Swapping side chains on a nanobody against a RelE/ParE family toxin

The target is a type II toxin-antitoxin system RelE/ParE family toxin from a Poribacteria bacterium.

Target sequence: MNGDPMLDAVFFRTPSGNEPVRAWLSDLGQEDANIIDTDIRIVAEHWPQVLRTSLVKKMLSEKQLWEIRSRISEGRRIARVLFTLEGRRMILLHGFIKKSRRTPRKDLRLARKRRDLIKNGSLS

Starting nanobody, numbered sequentially along the chain: EVQLQASGGGLVQAGGSLRLSCAASRSISSLFSVGWYRQAPGKQRELVASIFTSGFKLYPDSVKGRFAISRDNAENTVYLQMNSLKPEDTAVYYCNTKTESSEEFWGQGTQVTVSS

All structures and binding outcomes here come from computation, and none is an experimental measurement.

The first candidate is S102V+E104K, and predicted binding is sharply reduced. In the starting design, which serves as the parent, S102 in CDR3 hydrogen bonds to target R41, while E104 has no lasting contact. Valine cannot make a side-chain hydrogen bond, and lysine brings positive charge to a loop that faces an arginine. Either could matter, but the model finds no reliable binding arrangement to inspect. Both swaps are dropped.

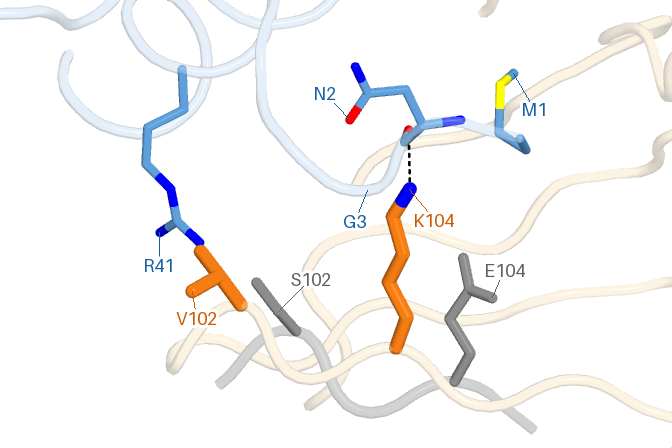
E104K and S102V with target M1, N2, G3 and R41, showing old side chains in gray, new ones in orange and target residues in blue. Throughout, dashed lines are the polar contacts of just the one model drawn; a bond that most other predictions lack is treated as absent in the text.

With F32Y+S102N, the modelled interaction gets much stronger. F32 in CDR1 rests against target T38 and R41. Tyrosine keeps both contacts, extends to I42 and E45, and hydrogen bonds to E45, a natural partner for its hydroxyl. N102 keeps the bond that serine made to R41. Elsewhere, binder T53 trades its hydrogen bond to target T38 for packing, and binder K98 no longer sits so close to the like charge of R41. The tyrosine is the more visible change, though the pair shares the credit. This becomes the parent.

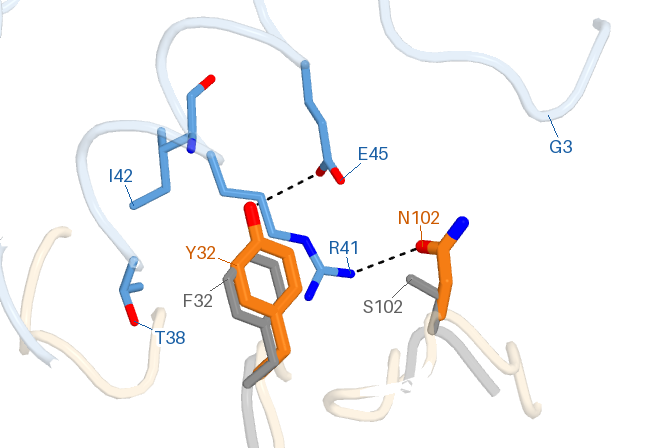
F32Y and S102N with target G3, T38, R41, I42 and E45.

F56Y+E100L+N102S is predicted to diminish binding severely. The parent's F56, in CDR2, lies on a largely nonpolar patch of target I42, T53 and L55, where an added hydroxyl might be costly to bury. In CDR3, E100 bonds to target R41 through the backbone, and the swap at 102 restores a serine that could already reach R41. The candidate has no convincing pose, so the cause stays open and the parent stands.

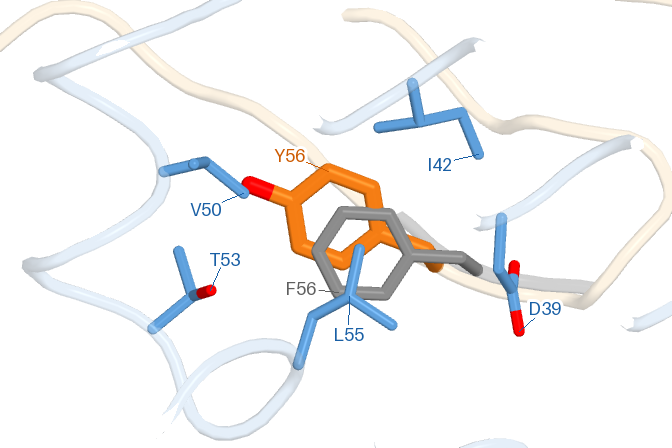
F56Y with target D39, I42, V50, T53 and L55.

Next comes T53D+F56W+E100Y, for which predicted binding falls a long way. Binder T53 packs against target T38, and an aspartate there could bring negative charge near target D39. Tryptophan may be too large for the patch that F56 covers, while tyrosine replaces the residue whose backbone holds R41. These remain guesses, since the model cannot place the nanobody with confidence. None of the swaps is kept.

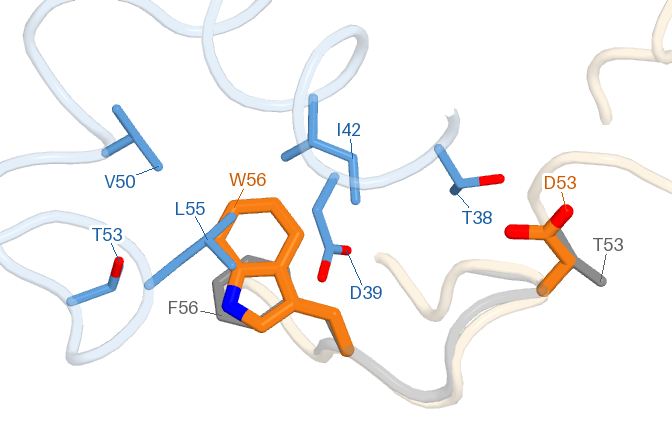
F56W and T53D, overlaid on the parent's pose, with target T38, D39, I42, V50, T53 and L55.

Y59D+K98H makes the modelled interaction far weaker. In this parent, Y59 in CDR2 has no consistent target contact, and K98 in CDR3 only grazes target R41 and E45. Those contacts do little to explain why the pose becomes uncertain. Histidine may give up a useful attraction to E45, or the swaps may disturb the nanobody's own loops. The parent is retained.

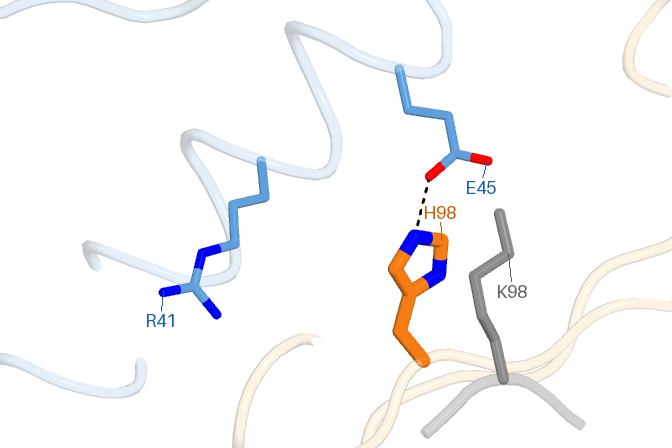
K98H with target R41 and E45.

For Y32R+F52L+S54T, predicted binding is greatly reduced. All three positions touch the same target helix: Y32 spans T38 to E45, F52 packs against I42, and S54 nestles against I35 and T38 while hydrogen bonding to D39. Arginine would put a positive charge beside target R41, leucine removes a flat ring, and threonine adds a methyl group in close quarters. With no dependable pose, their effects cannot be separated, and the candidate is set aside.

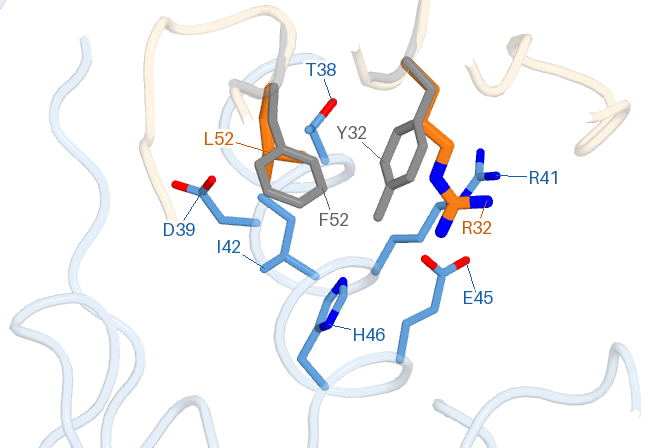
Y32R and F52L, overlaid on the parent's pose, with target T38, D39, R41, I42, E45 and H46.

The pair F52W+S54Q is predicted to diminish binding heavily. Both swaps enlarge CDR2 side chains that already touch the target, F52 at I42 and S54 at I35, T38 and D39. Crowding against the helix is a plausible reason that the model settles on no clear arrangement. The parent carries on.

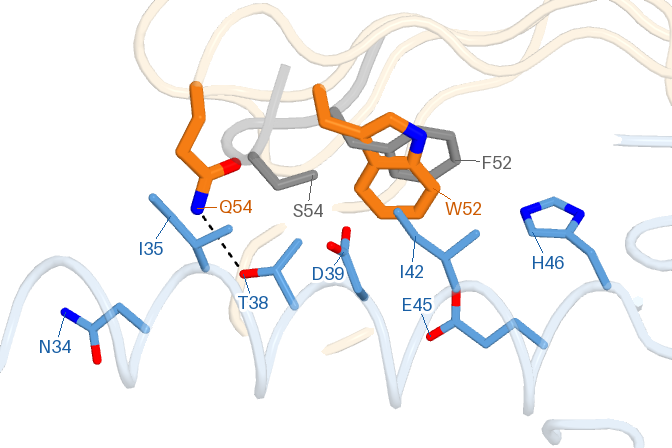
F52W and S54Q with target N34, I35, T38, D39, I42, E45 and H46.

E100F, on its own, is predicted to boost binding. Phenylalanine keeps the backbone hydrogen bond to target R41 and gains no steady contact of its own. The one other change is that binder K98 is again close to R41, a pairing of like charges that should not help. The contacts therefore leave the gain unexplained, although they suggest that glutamate's charge is unnecessary here. F100 goes into the parent.

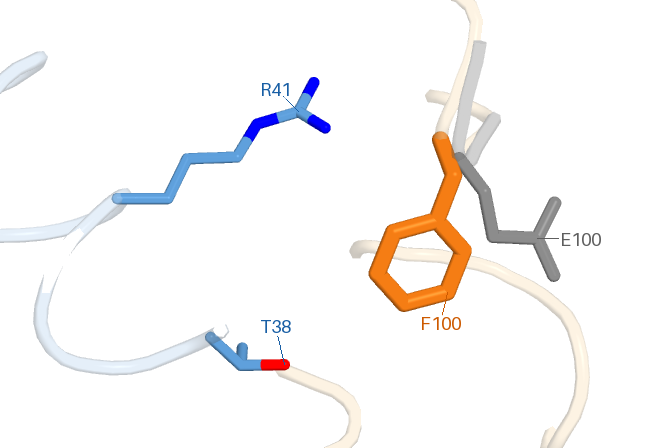
E100F with target T38 and R41.

Under F52G+N102Q, the modelled interaction gets much weaker. Glycine removes the entire ring that packs on target I42 and makes CDR2 more flexible. Glutamine keeps the amide with which N102 bonds to target R41 but moves it one carbon farther out. Losing the ring looks the more drastic change, though there is no trustworthy pose to confirm that. Neither swap is taken up.

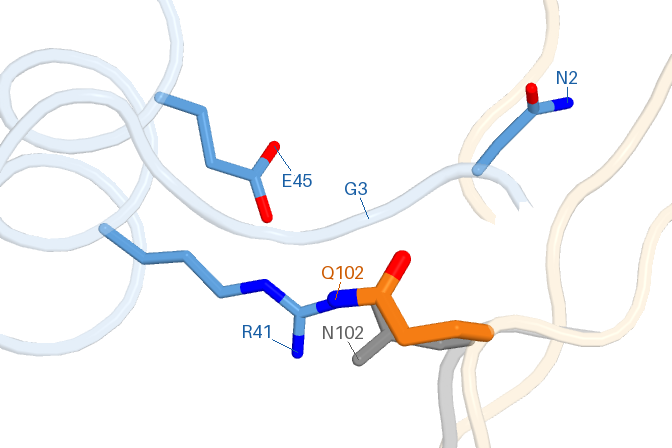
N102Q, overlaid on the parent's pose, with target N2, G3, R41 and E45.

E104T leaves predicted binding essentially unchanged. Neither glutamate nor threonine at this CDR3 position holds a steady contact with the target, which fits a position where negative charge contributes little. The parent keeps E104.

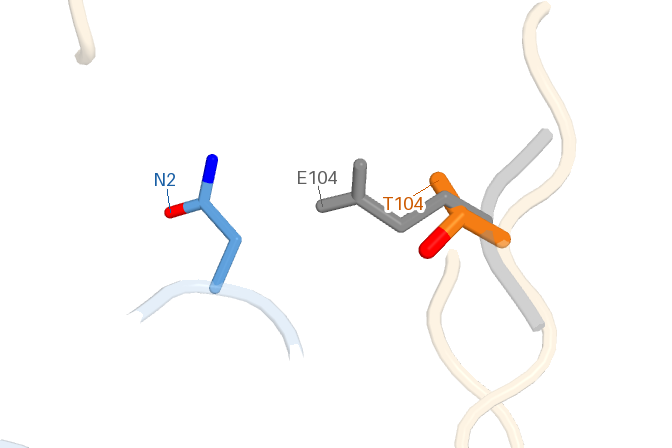
E104T with target N2.

With F56L alone, predicted binding is reduced. Leucine still touches target T53 and L55 but loses the ring's contact with I42. The neighbors adjust too: binder T53 stops packing on T38, and S54 stops packing on I35 and T38. Binder F52 picks up target H46 and binder L58 picks up Q49, apparently without making up the loss. The patch seems to need phenylalanine's breadth as well as its nonpolar character, and F56 stays.

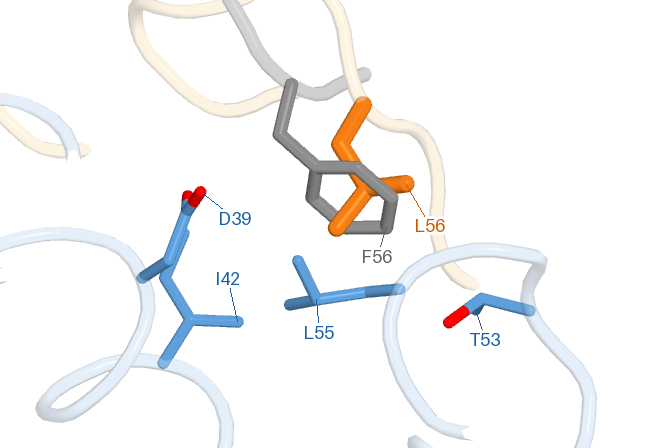
F56L with target D39, I42, T53 and L55.

The single swap S54N is predicted to diminish binding steeply. Asparagine still hydrogen bonds to target D39, but serine's packing against I35 and T38 is gone, as is binder T53's packing on T38. New contacts from binder F52 to target H46 and from binder F100 to T38 do not compensate. Keeping the hydrogen bond is evidently not enough, perhaps because the larger side chain unseats the loop. The parent keeps its serine.

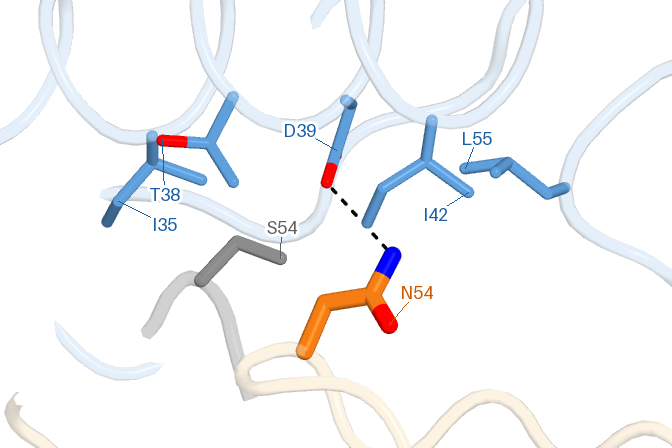
S54N with target I35, T38, D39, I42 and L55.

T53H+F56L leaves the modelled interaction far weaker. Leucine at 56 was already a setback alone, but it still gave a defined pose, and this pair does not. That suggests histidine adds harm, possibly because its ring is too bulky for the spot where threonine meets target T38. Both swaps are discarded.

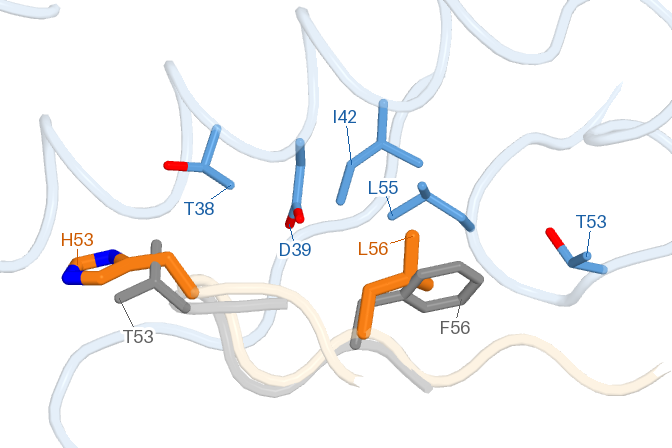
F56L and T53H, overlaid on the parent's pose, with target T38, D39, I42, T53 and L55.

With T53S+F100N+E104N, predicted binding is improved. Binder S53 hydrogen bonds to target T38, where the parent's threonine only packs. N100 preserves the backbone bond to target R41, and N104, like the glutamate before it, has no regular contact. A smaller side chain may let the hydroxyl at 53 line up better, but no candidate tests that swap alone. All three are carried forward as the new parent.

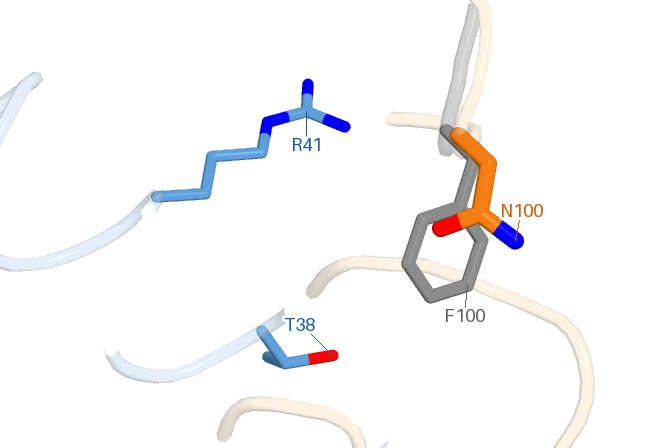
F100N with target T38 and R41.

S54G is predicted to cut binding sharply. Glycine has no hydroxyl to offer target D39 and no side chain to rest on I35 and T38, and the model no longer finds a secure pose. Taken with the asparagine result, this suggests that position 54 needs a side chain both small and polar. The parent is unchanged.

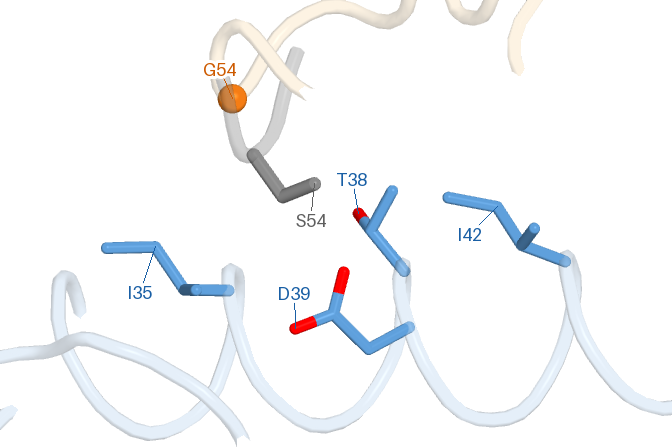
S54G with target I35, T38, D39 and I42.

For F52L+S54P, the modelled interaction gets much weaker. Leucine replaces the ring lying on target I42, while proline removes the hydroxyl available to D39 and constrains the CDR2 backbone. No credible pose emerges to show which matters more, and the parent stays.

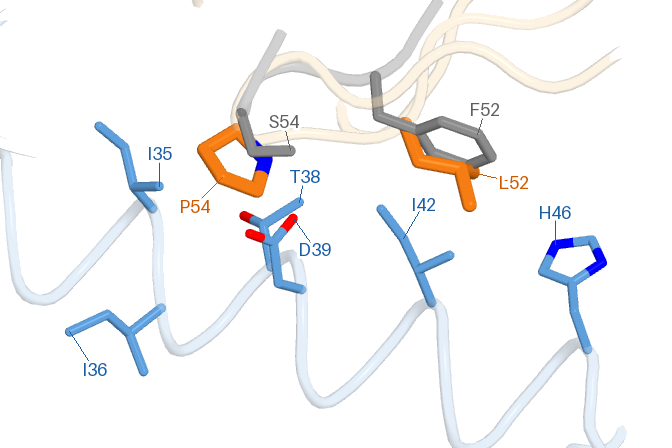
S54P and F52L, overlaid on the parent's pose, with target I35, I36, T38, D39, I42 and H46.

The best design overall is the parent formed by T53S+F100N+E104N. Relative to the start it carries F32Y+T53S+E100N+S102N+E104N, with much stronger predicted binding and a confidently modelled interface.

Final sequence: EVQLQASGGGLVQAGGSLRLSCAASRSISSLYSVGWYRQAPGKQRELVASIFSSGFKLYPDSVKGRFAISRDNAENTVYLQMNSLKPEDTAVYYCNTKTNSNENFWGQGTQVTVSS

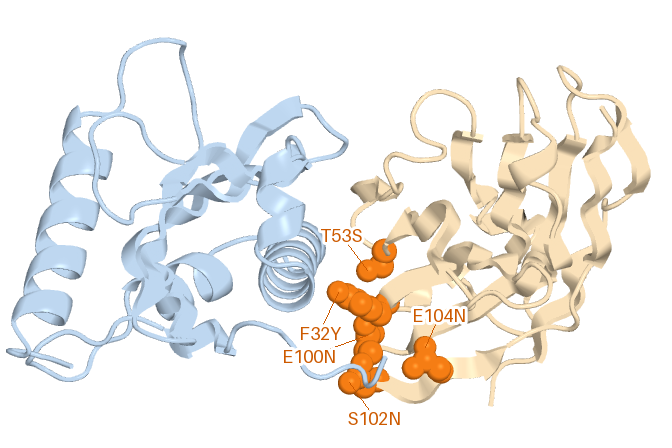
The whole final complex, with the target in pale blue, the nanobody in pale orange and the side chains that differ from the start as orange spheres.

The predictions favor a binder that covers the target's helical face from I35 to H46 with aromatic rings and small polar side chains. Binder Y32 spans target T38, R41, I42 and E45 and hydrogen bonds to E45. F52 packs on I42, and F56 joins I42 to the target's T53 and L55. Beside them, binder S53 and S54 supply compact hydroxyls for target T38 and D39. Position 54 looks especially strict, since both a larger and a smaller residue fare much worse as single swaps.

In CDR3, the favored design holds target R41 through the side of the loop bearing N100 and N102. The bond at 100 uses the backbone and survives with glutamate, phenylalanine or asparagine, while 102 can bond with serine or asparagine. Binder K98 forms a salt bridge with target E45 despite its closeness to R41. Around these, binder D61 pairs with target R52, L58 packs on H46, and Y37 touches M1, though none of those three binder positions was varied. Position 104 accepts neutral polar residues.

The predictions argue most directly against replacing S54 or trimming F56 to leucine. They also caution against resizing F52, putting bulk or charge at binder position 53, and replacing Y32 or K98, though that evidence comes only from combined swaps.